# Designing a minibinder against an archaeal biotin carboxyl carrier protein

A β-sheet surface poses a mixed chemical problem: nonpolar side chains, charged groups and exposed backbone lie close together, and each gives up water when covered. Here that surface belongs to the biotin carboxyl carrier protein of acetyl-CoA carboxylase from a Thorarchaeota archaeon, and the binder has 76 residues. Every structure and outcome below is a computed view of the interface, with no laboratory measurement behind it.

Target sequence: MLEDGSWVVNTLATDYSIKVLKRTGKAIILEINGEEREIEWERQRKVETLKKTAGTTRGGPRIAGGIYPPMPGKITEIRVSVGDMVKSGDTICILEAMKMFNELKADSSGSVKEVNVDVGTMVTTADLLVLIE

Starting binder: GKKYDKDTFVIDLREIKSDEELKKIVDDAIKDGYTTLVFDIYVKDDDDEIILEIAIATIMVLPYPNVKIKVRIFDR

Predicted starting complex, target first:
């Protein structure tokens, strides 16, 4: 690993120079041998664990600091990224349901650890949208 | 890897034993007409390993500028 977070990666018998130009909770832009490439990325909150919890029907615990939709709908706007500091009551994202736009607000103050949704995603009440710690 | 939908092919990196194998899978999927590749990566929560794995996946698709790359990061 070089200074300033640069890497040289050897793969397929070739050296590639890697530099991270930009990183958000949704995308990373890499420069590889001088060429920029955008990669959409997301950290998966243990989806398997969430499904098991829902399948037990014990009212599986919601994660503390987690933001969940109050009803099924489509995410039309996301106002936070991983690493942002938020305060209780801050708008995290906008949910469209039945022609209404609902602001989903932070329940607590902290740092945004995960953003598990993109604009246009259809979500349900069981989906963890954003994690604040 | 497997077909996820009409345009999207999902590659689980736990099933891949070498960079050469990964390159072949990517090349074959693109030849089959897939326009989006999703790489499922299992790592410990280590930013350097995450960036390295994303970089390797991106290198495999580098010859195909019109192919969209998505990466899903799972906790190992």
């Amino acid at each position: 690993m070089l200074e300033d977070g640069s890497w040289v990666v050897n793969t397929l018998a070739t050296d590639y120079s890697i530099k991270v130009l930009k990183r958000t909770g949704k995308a990373i832009i890499l420069e590889i041998n001088g060429e920029e490439r955008e990669i959409e990325w997301e950290r998966q909150r243990k989806v398997e664990t969430l499904k098991k919890t829902a399948g037990t029907t014990r009212g599986g615990p919601r994660i503390a600091g987690g933001i969940y939709p109050p009803m099924p709908g489509k995410i039309t706007e996301i106002r936070v990224s991983v690493g942002d500091m938020v305060k209780s009551g801050d708008t995290i994202c906008i949910l469209e349901a039945m022609k209404m736009f609902n602001e989903l607000k932070a329940d607590s103050s902290g740092s945004v650890k995960e953003v598990n949704v993109d604009v246009g995603t259809m979500v349900t009440t069981a989906d963890l949208l954003v994690l604040i710690e | 890897g497997k077909k996820y939908d009409k345009d999207t092919f999902v590659i689980d990196l736990r099933e891949i034993k070498s960079d050469e194998e990964l390159k072949k899978i990517v090349d074959d999927a693109i030849k089959d007409g897939y326009t989006t590749l999703v790489f499922d990566i299992y790592v410990k929560d280590d930013d350097d390993e995450i960036i390295l794995e994303i970089a390797i996946a991106t290198i495999m698709v580098l010859p195909y500028p019109n192919v969209k790359i998505k990466v899903r990061i799972f906790d190992r």

At the start, binder helix 2 lies across the target's strands, and binder strand 4 pairs with the target backbone at Glu40, Glu42 and Gln44. Each variant carries replacements in the binder and is compared with the running best, initially the starting design.

## The paired strand and the helix face

Is p.Asp45Gly favourable or unfavourable for binding? Neither; it is predicted to be neutral and is not kept. Asp45, in a binder loop, forms a salt bridge with target Arg43, which glycine hardly reaches. Binder Asp75 takes over the bridge and binder Ile73 settles against the same arginine, probably offsetting the loss.

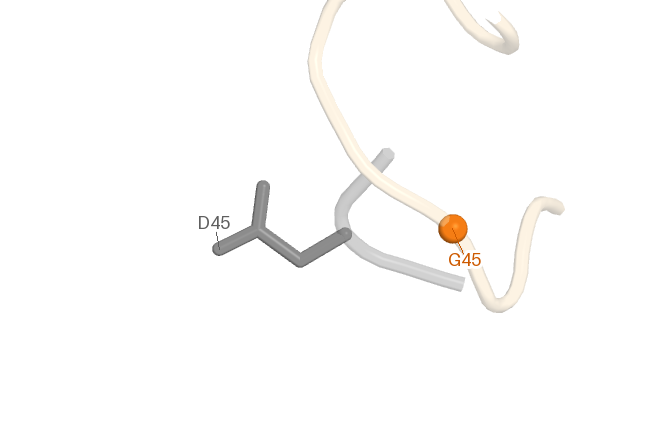
The p.Asp45Gly site, with no target residue near enough to draw; close-ups show old side chains in gray, new ones in orange and target residues in blue. The close-ups each come from a single predicted structure, whose polar contacts are dashed; some don't hold up in repeat predictions, and the text doesn't count them.

How would p.Phe74His change the interaction with the target? It is not expected to change it, so phenylalanine stays. Both rings rest against target Gln44 from strand 4, and binder Ile54 adds a contact with target Trp41. A flat, more polar ring seems an adequate substitute beside the glutamine amide.

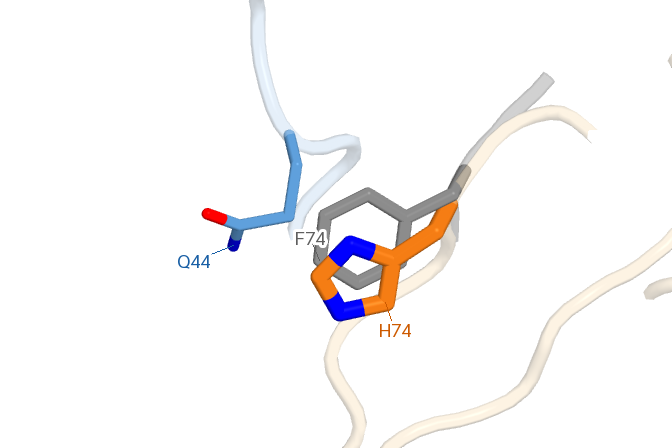
Binder p.Phe74His beside target Gln44.

What does p.Ile59Trp do to the binder's affinity? It lowers the predicted affinity and is dropped. From helix 2, Ile59 nestles among target Val9, Thr11, Tyr16, Ile18 and Ile32. Tryptophan keeps Tyr16 and Ile32 and reaches target Thr14, but loses the rest. The indole is probably too broad for the space the branched chain fills.

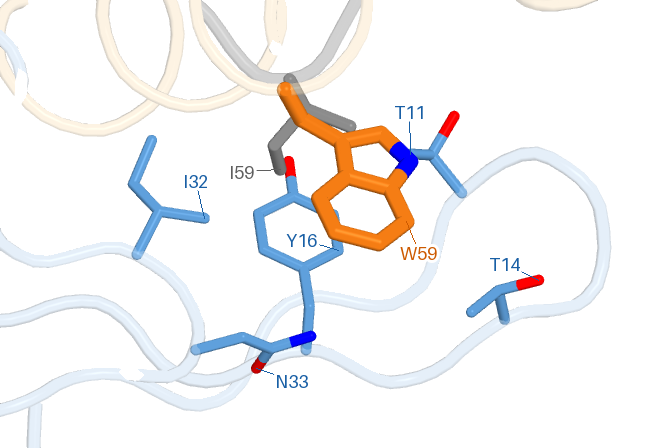
Binder p.Ile59Trp with target Thr11, Thr14, Tyr16, Ile32 and Asn33.

Where does the p.Val71Glu variant land relative to the running best? Far below it in the prediction, so it is discarded. Val71 in strand 4 touches target Ile39 and Trp41 while its backbone hydrogen-bonds to target Glu40 and Glu42. With glutamate, no reliable complex emerges. A likely cause is the cost of burying a carboxylate against nonpolar side chains on an already acidic strand.

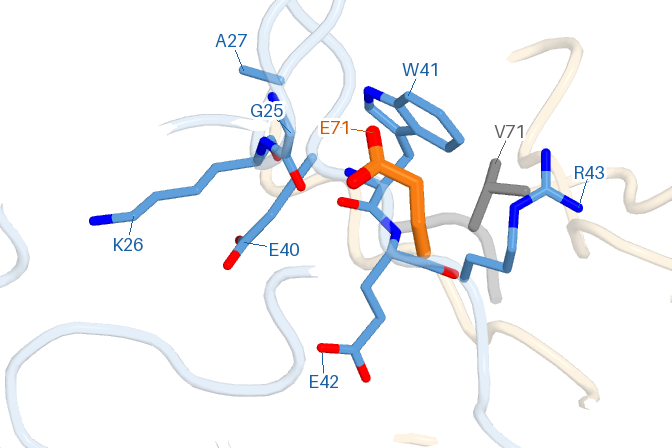
Binder p.Val71Glu laid onto the earlier pose, near target Glu40, Trp41, Glu42 and Arg43.

Is the variant combining p.Thr58Ala, p.Asn66Lys and p.Lys70Arg a stronger or weaker binder? Neither; it is modelled as about on par and is not adopted. In helix 2, alanine retains threonine's contact with target Ile39 but gives up target Ile32 and Arg37. Loop position 66 has no lasting partner either way, and arginine in strand 4 preserves lysine's salt bridge to target Glu40. The set is tolerated, though opposing effects could be hidden within it.

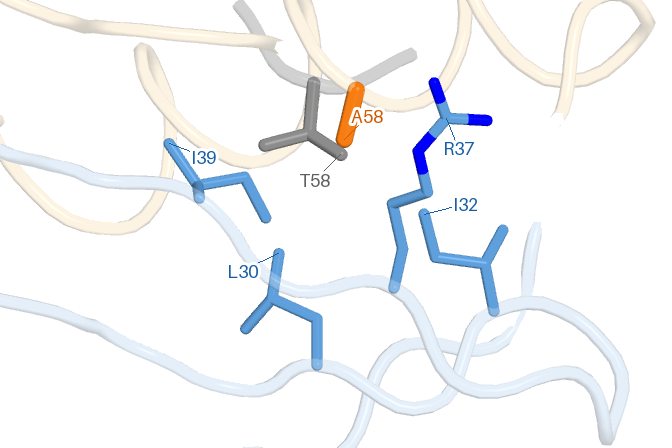
Binder p.Thr58Ala with target Leu30, Ile32, Arg37 and Ile39.

Is p.Leu62Pro favourable or unfavourable? It looks neutral in the model, and leucine stays. At the end of helix 2, Leu62 lies against target Tyr16 and Ile32, whereas proline only grazes target Arg37. The backbones of binder Tyr64 and Val67 lose their hydrogen bonds to that arginine, but binder Pro63 gains contact with it and with target Glu35. This end of the helix appears able to rearrange at little net cost.

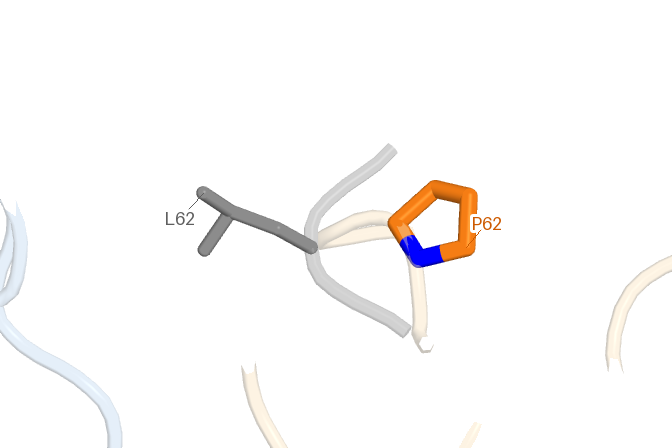
The p.Leu62Pro site, with no target residue near enough to draw.

## The start of helix 2 and the end of strand 4

How would p.Lys2Phe, p.Ile51Met and p.Val71Ala together change the interaction? They are predicted to strengthen it, and this variant becomes the running best. Position 2, in strand 1, makes no persistent target contact before or after. In helix 2, the flexible Met51 reaches target Ile28, where isoleucine touches target Trp7 and Val20. Ala71 lets go of target Ile39 but keeps target Trp41 and the backbone pairing, while binder Ile73 gains target Arg43.

No single replacement can be credited. Still, set beside the glutamate variant, this suggests that position 71 accepts a smaller side chain more readily than a charged one.

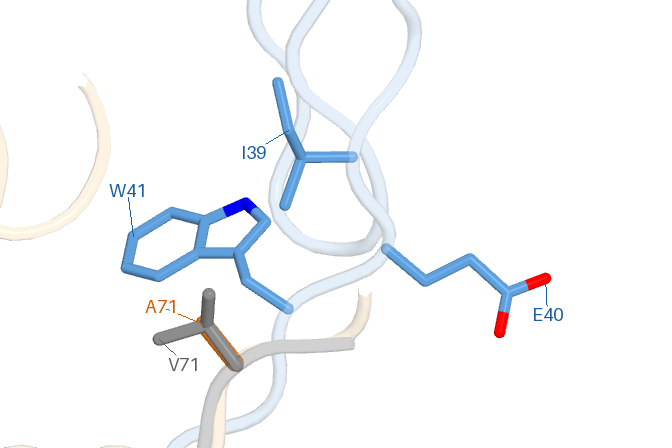
Binder p.Val71Ala with target Ile39, Glu40 and Trp41.

What does p.Leu52Tyr do to affinity? It raises the predicted affinity, and Tyr52 is carried forward. Leucine and tyrosine both meet target Val9 from helix 2, and binder Ile56 now rests on target Thr11. The larger ring may seat the helix more snugly, although the contacts change too little to settle the reason.

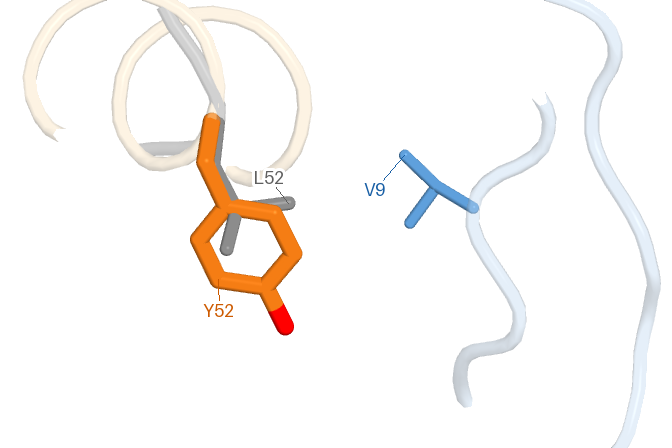
Binder p.Leu52Tyr beside target Val9.

Where does the p.Phe74Leu variant land? Below the running best in the prediction, so Phe74 remains. Leucine still touches target Gln44, so the contacts do not explain the drop. Since histidine is tolerated here, a flat ring may suit the glutamine better than a branched aliphatic chain.

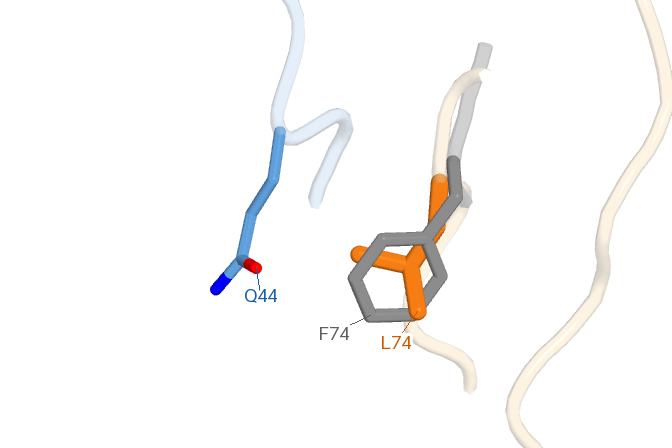
Binder p.Phe74Leu beside target Gln44.

Is the p.Arg72Lys variant a stronger or weaker binder? Neither; its computed binding is about the same, and arginine stays. Both side chains only brush target Glu42 and Gln44 from strand 4. Lysine keeps the positive charge and much of the length, which may be all this position needs.

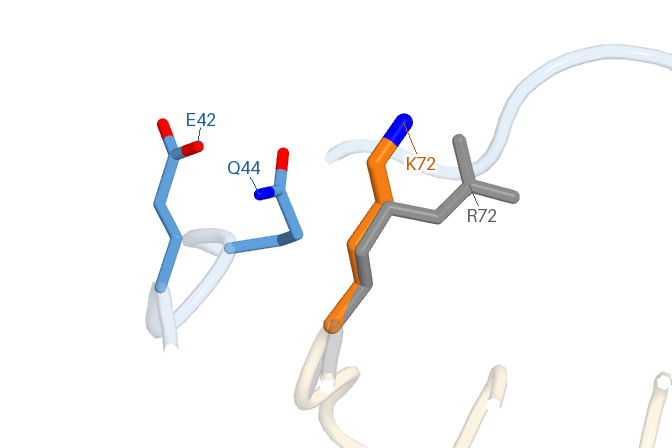
Binder p.Arg72Lys with target Glu42 and Gln44.

## The loop before helix 2 and the charged rim

Is p.Asp46Tyr favourable or unfavourable? Favourable, by prediction, and the variant becomes the running best. Asp46 has no stable partner, whereas tyrosine extends from the loop onto target Pro70, Glu103 and Leu104 and hydrogen-bonds to the Glu103 backbone. The pose shifts: binder Asp19 and Lys44 form salt bridges with target Arg58 and Asp107, respectively, and binder Asp48 meets target Met71. A ring with a polar tip plausibly suits this patch by covering nonpolar surface while satisfying a backbone group.

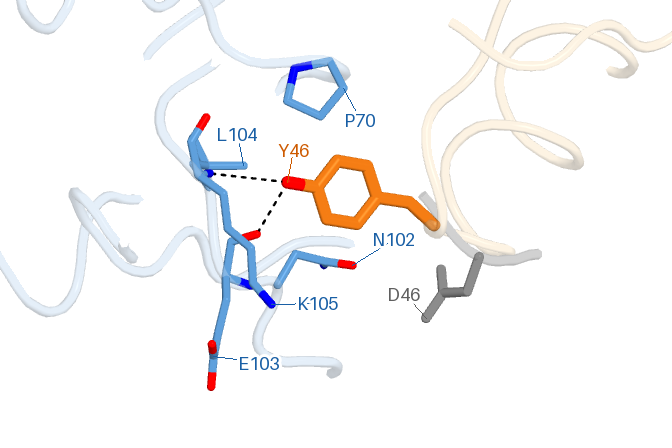
Binder p.Asp46Tyr with target Pro70, Asn102, Glu103, Leu104 and Lys105.

How would p.Ile56Arg change the interaction? It is expected to weaken it and is not kept. Ile56 in helix 2 leans on target Thr11, but arginine finds no steady partner. The binder moves, losing the salt bridges to target Arg58 and Asp107 and the contact between its Tyr46 and target Pro70. A long cation may fit poorly here, with target Arg58 close by.

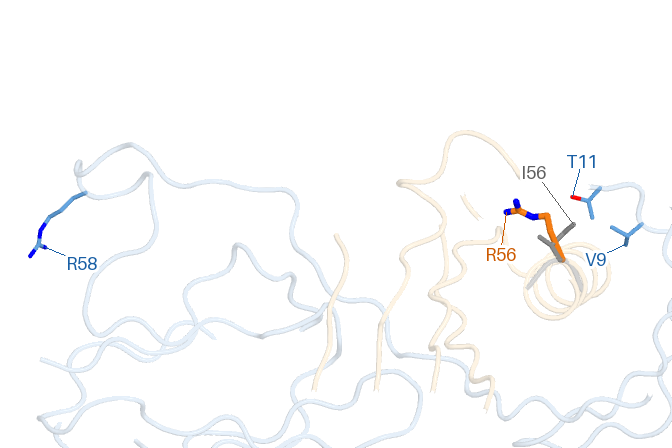
Binder p.Ile56Arg with target Val9, Thr11 and Arg58.

What does p.Lys44Asp do to affinity? Nothing meaningful; predicted affinity holds steady, and lysine stays. Reversing this loop charge removes the salt bridge to target Asp107, while binder Glu49 gains contact with target Met71. The bridge probably contributes little, as is common for ion pairs exposed to water.

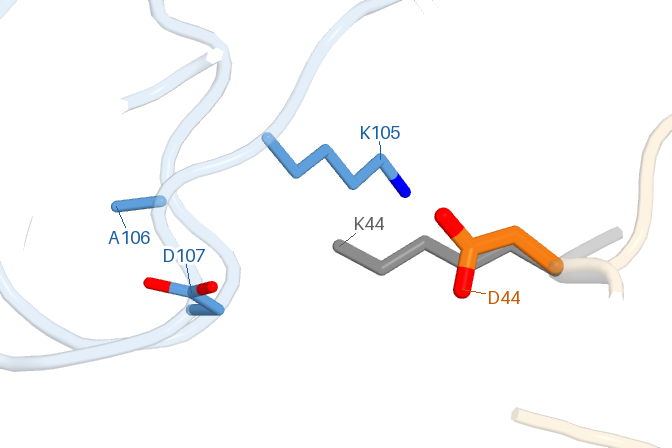
Binder p.Lys44Asp with target Lys105, Ala106 and Asp107.

Where does the p.Arg72Ala variant land? It is modelled below the running best and is set aside. Arg72 now lies against target Gln44, whereas alanine only skims target Glu42, Gln44 and Met98. The pose changes, breaking the bridges to target Arg58 and Asp107 and parting binder Tyr46 from target Pro70. Given the tolerance for lysine, length or positive charge here may help hold the binder's orientation.

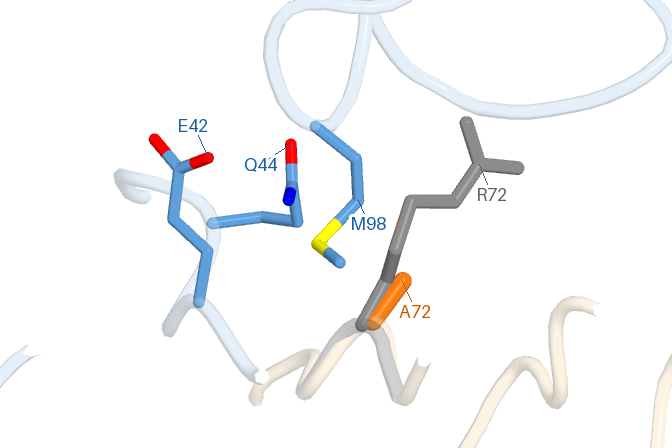
Binder p.Arg72Ala with target Glu42, Gln44 and Met98.

Is the p.Asp19Lys variant a stronger or weaker binder? Much weaker, by prediction, so Asp19 stays. From helix 1, the aspartate hydrogen-bonds to target Thr11 and pairs with target Arg58. Lysine makes neither interaction and only grazes target Thr11 and Leu12. As the binder shifts, its Tyr46 loses target Pro70 and the backbone hydrogen bond, and the bridge to target Asp107 breaks. Unlike the reversal at binder position 44, this one seems to remove an anchor, and it may also repel the arginine.

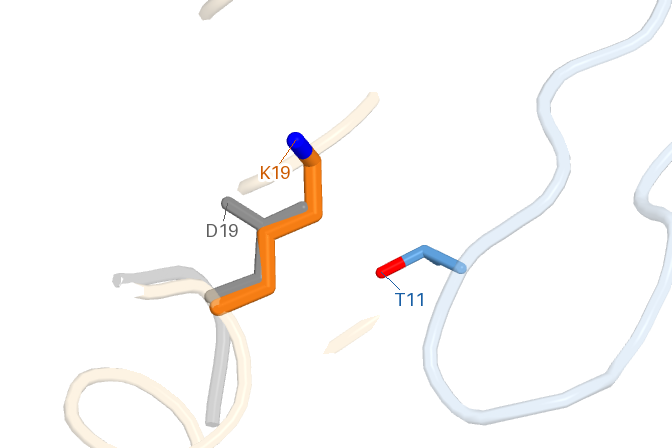
Binder p.Asp19Lys beside target Thr11.

## Across helix 2 and its neighbours

Are p.Arg14Phe, p.Glu53Gln and p.Ile56Met together favourable or unfavourable? The model finds them unfavourable, and none is kept. Loop residue Arg14 has only a faint contact with target Thr56 and Thr57, which phenylalanine loses. In helix 2, Gln53 gives up glutamate's salt bridge to target Arg58, while Met56 keeps target Thr11 and adds target Met122. The pose shifts, and binder Asp19 also loses Arg58. Leaving that arginine without these acidic partners is a plausible cause, but no replacement is isolated.

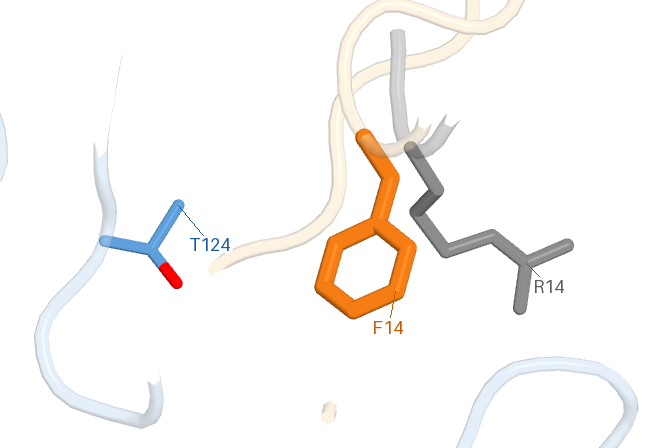
Binder p.Arg14Phe near target Thr124.

How would p.Tyr46Ser, p.Ala55Trp and p.Thr58Leu change the interaction? They are predicted to weaken it greatly and are discarded. Serine loses the tyrosine's hold on target Pro70, Glu103 and Leu104. In helix 2, Trp55 spreads beyond alanine's partner, target Ile18, onto target Trp7, Val9 and Leu30, while Leu58 keeps threonine's nonpolar partners but loses target Arg37. The binder moves, and its Asp19 separates from target Arg58. Losing the tyrosine probably hurts, and added bulk may prop up the helix, but their shares cannot be separated.

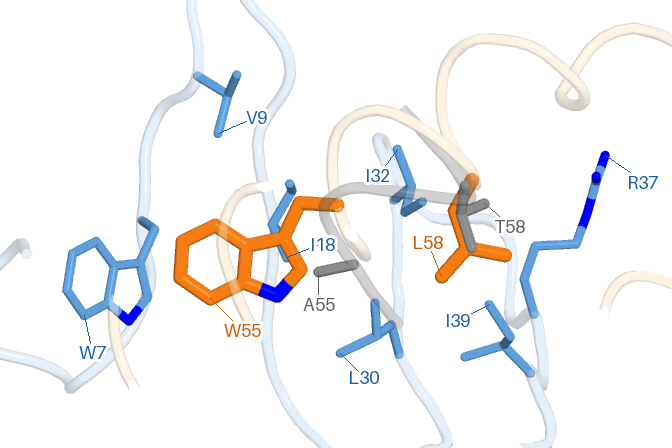
Binder p.Thr58Leu and p.Ala55Trp with target Trp7, Val9, Ile18, Leu30, Ile32, Arg37 and Ile39.

What do p.Tyr42Gln, p.Ile59Met and p.Ile73Gln do to affinity? They sharply lower the predicted affinity and are not carried forward. In the running best, Tyr42 of strand 3 just reaches target Thr57, and Ile59 sits among target Val9, Thr11, Tyr16 and Ile32. Ile73 covers target Trp41 and Arg43 while pairing with the target backbone. The variant yields no dependable pose, so its contacts cannot be read. Disturbing the helix and strand packing at once may be responsible.

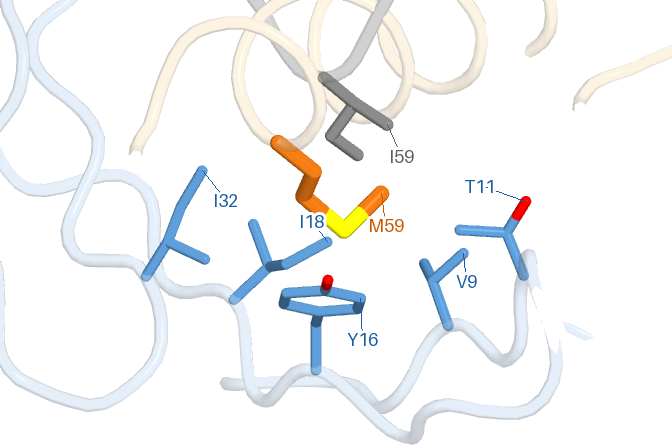
Binder p.Ile59Met with target Val9, Thr11, Tyr16, Ile18 and Ile32.

Where does the p.Asp48Tyr variant land? On par with the running best in the prediction, so aspartate stays. Early in helix 2, Asp48 touches target Met71, Met98 and Met100 and hydrogen-bonds to target Asn102. Tyrosine keeps contact with Met71 and Asn102 but lacks that bond, and binder Tyr46 loses target Pro70 and its own hydrogen bond. Gains elsewhere, including a backbone bond from binder Ile16 to target Gly59, appear to balance these losses.

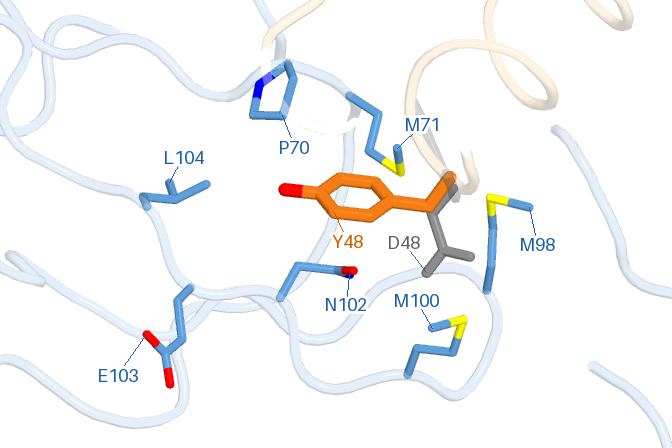
Binder p.Asp48Tyr with target Pro70, Met71, Met98, Met100, Asn102, Glu103 and Leu104.

## What this target wants

The best design carries p.Lys2Phe, p.Asp46Tyr, p.Ile51Met, p.Leu52Tyr and p.Val71Ala. It is predicted to bind far better than the start, and its interface is modelled with confidence.

Final binder: GFKYDKDTFVIDLREIKSDEELKKIVDDAIKDGYTTLVFDIYVKDYDDEIMYEIAIATIMVLPYPNVKIKARIFDR

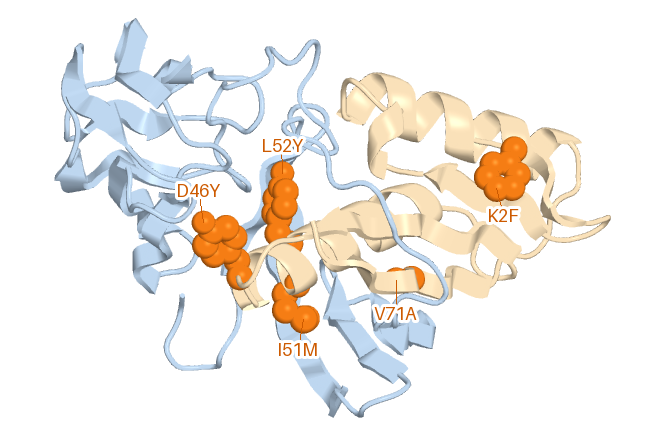
The final complex, with the target in pale blue, the binder in pale orange and side chains that differ from the start as orange spheres.

The predictions favour a helix fitted closely to the target's nonpolar sheet, with isoleucine at binder positions 56 and 59 and tyrosine at 52, which in the final model reaches target Val9, Met71 and Pro72. Alongside it, strand 4 should pair with the target backbone from Glu40 to Gln44. That strand does best with a small nonpolar residue at 71, a long cation at 72 and a flat ring at 74, while Ile73 covers target Trp41.

Around this core, the predictions favour tyrosine at binder position 46, against target Pro70 and the Glu103 backbone, and an acid at 19, facing target Thr11 and Arg58. Binder Glu53 shares that arginine, though it is never varied alone. Binder positions 44, 45, 48 and 62 appear more forgiving.

The changes to avoid, by the same predictions, are an acid at binder position 71, a positive charge at 19 or 56, tryptophan at 59, alanine at 72 and leucine at 74.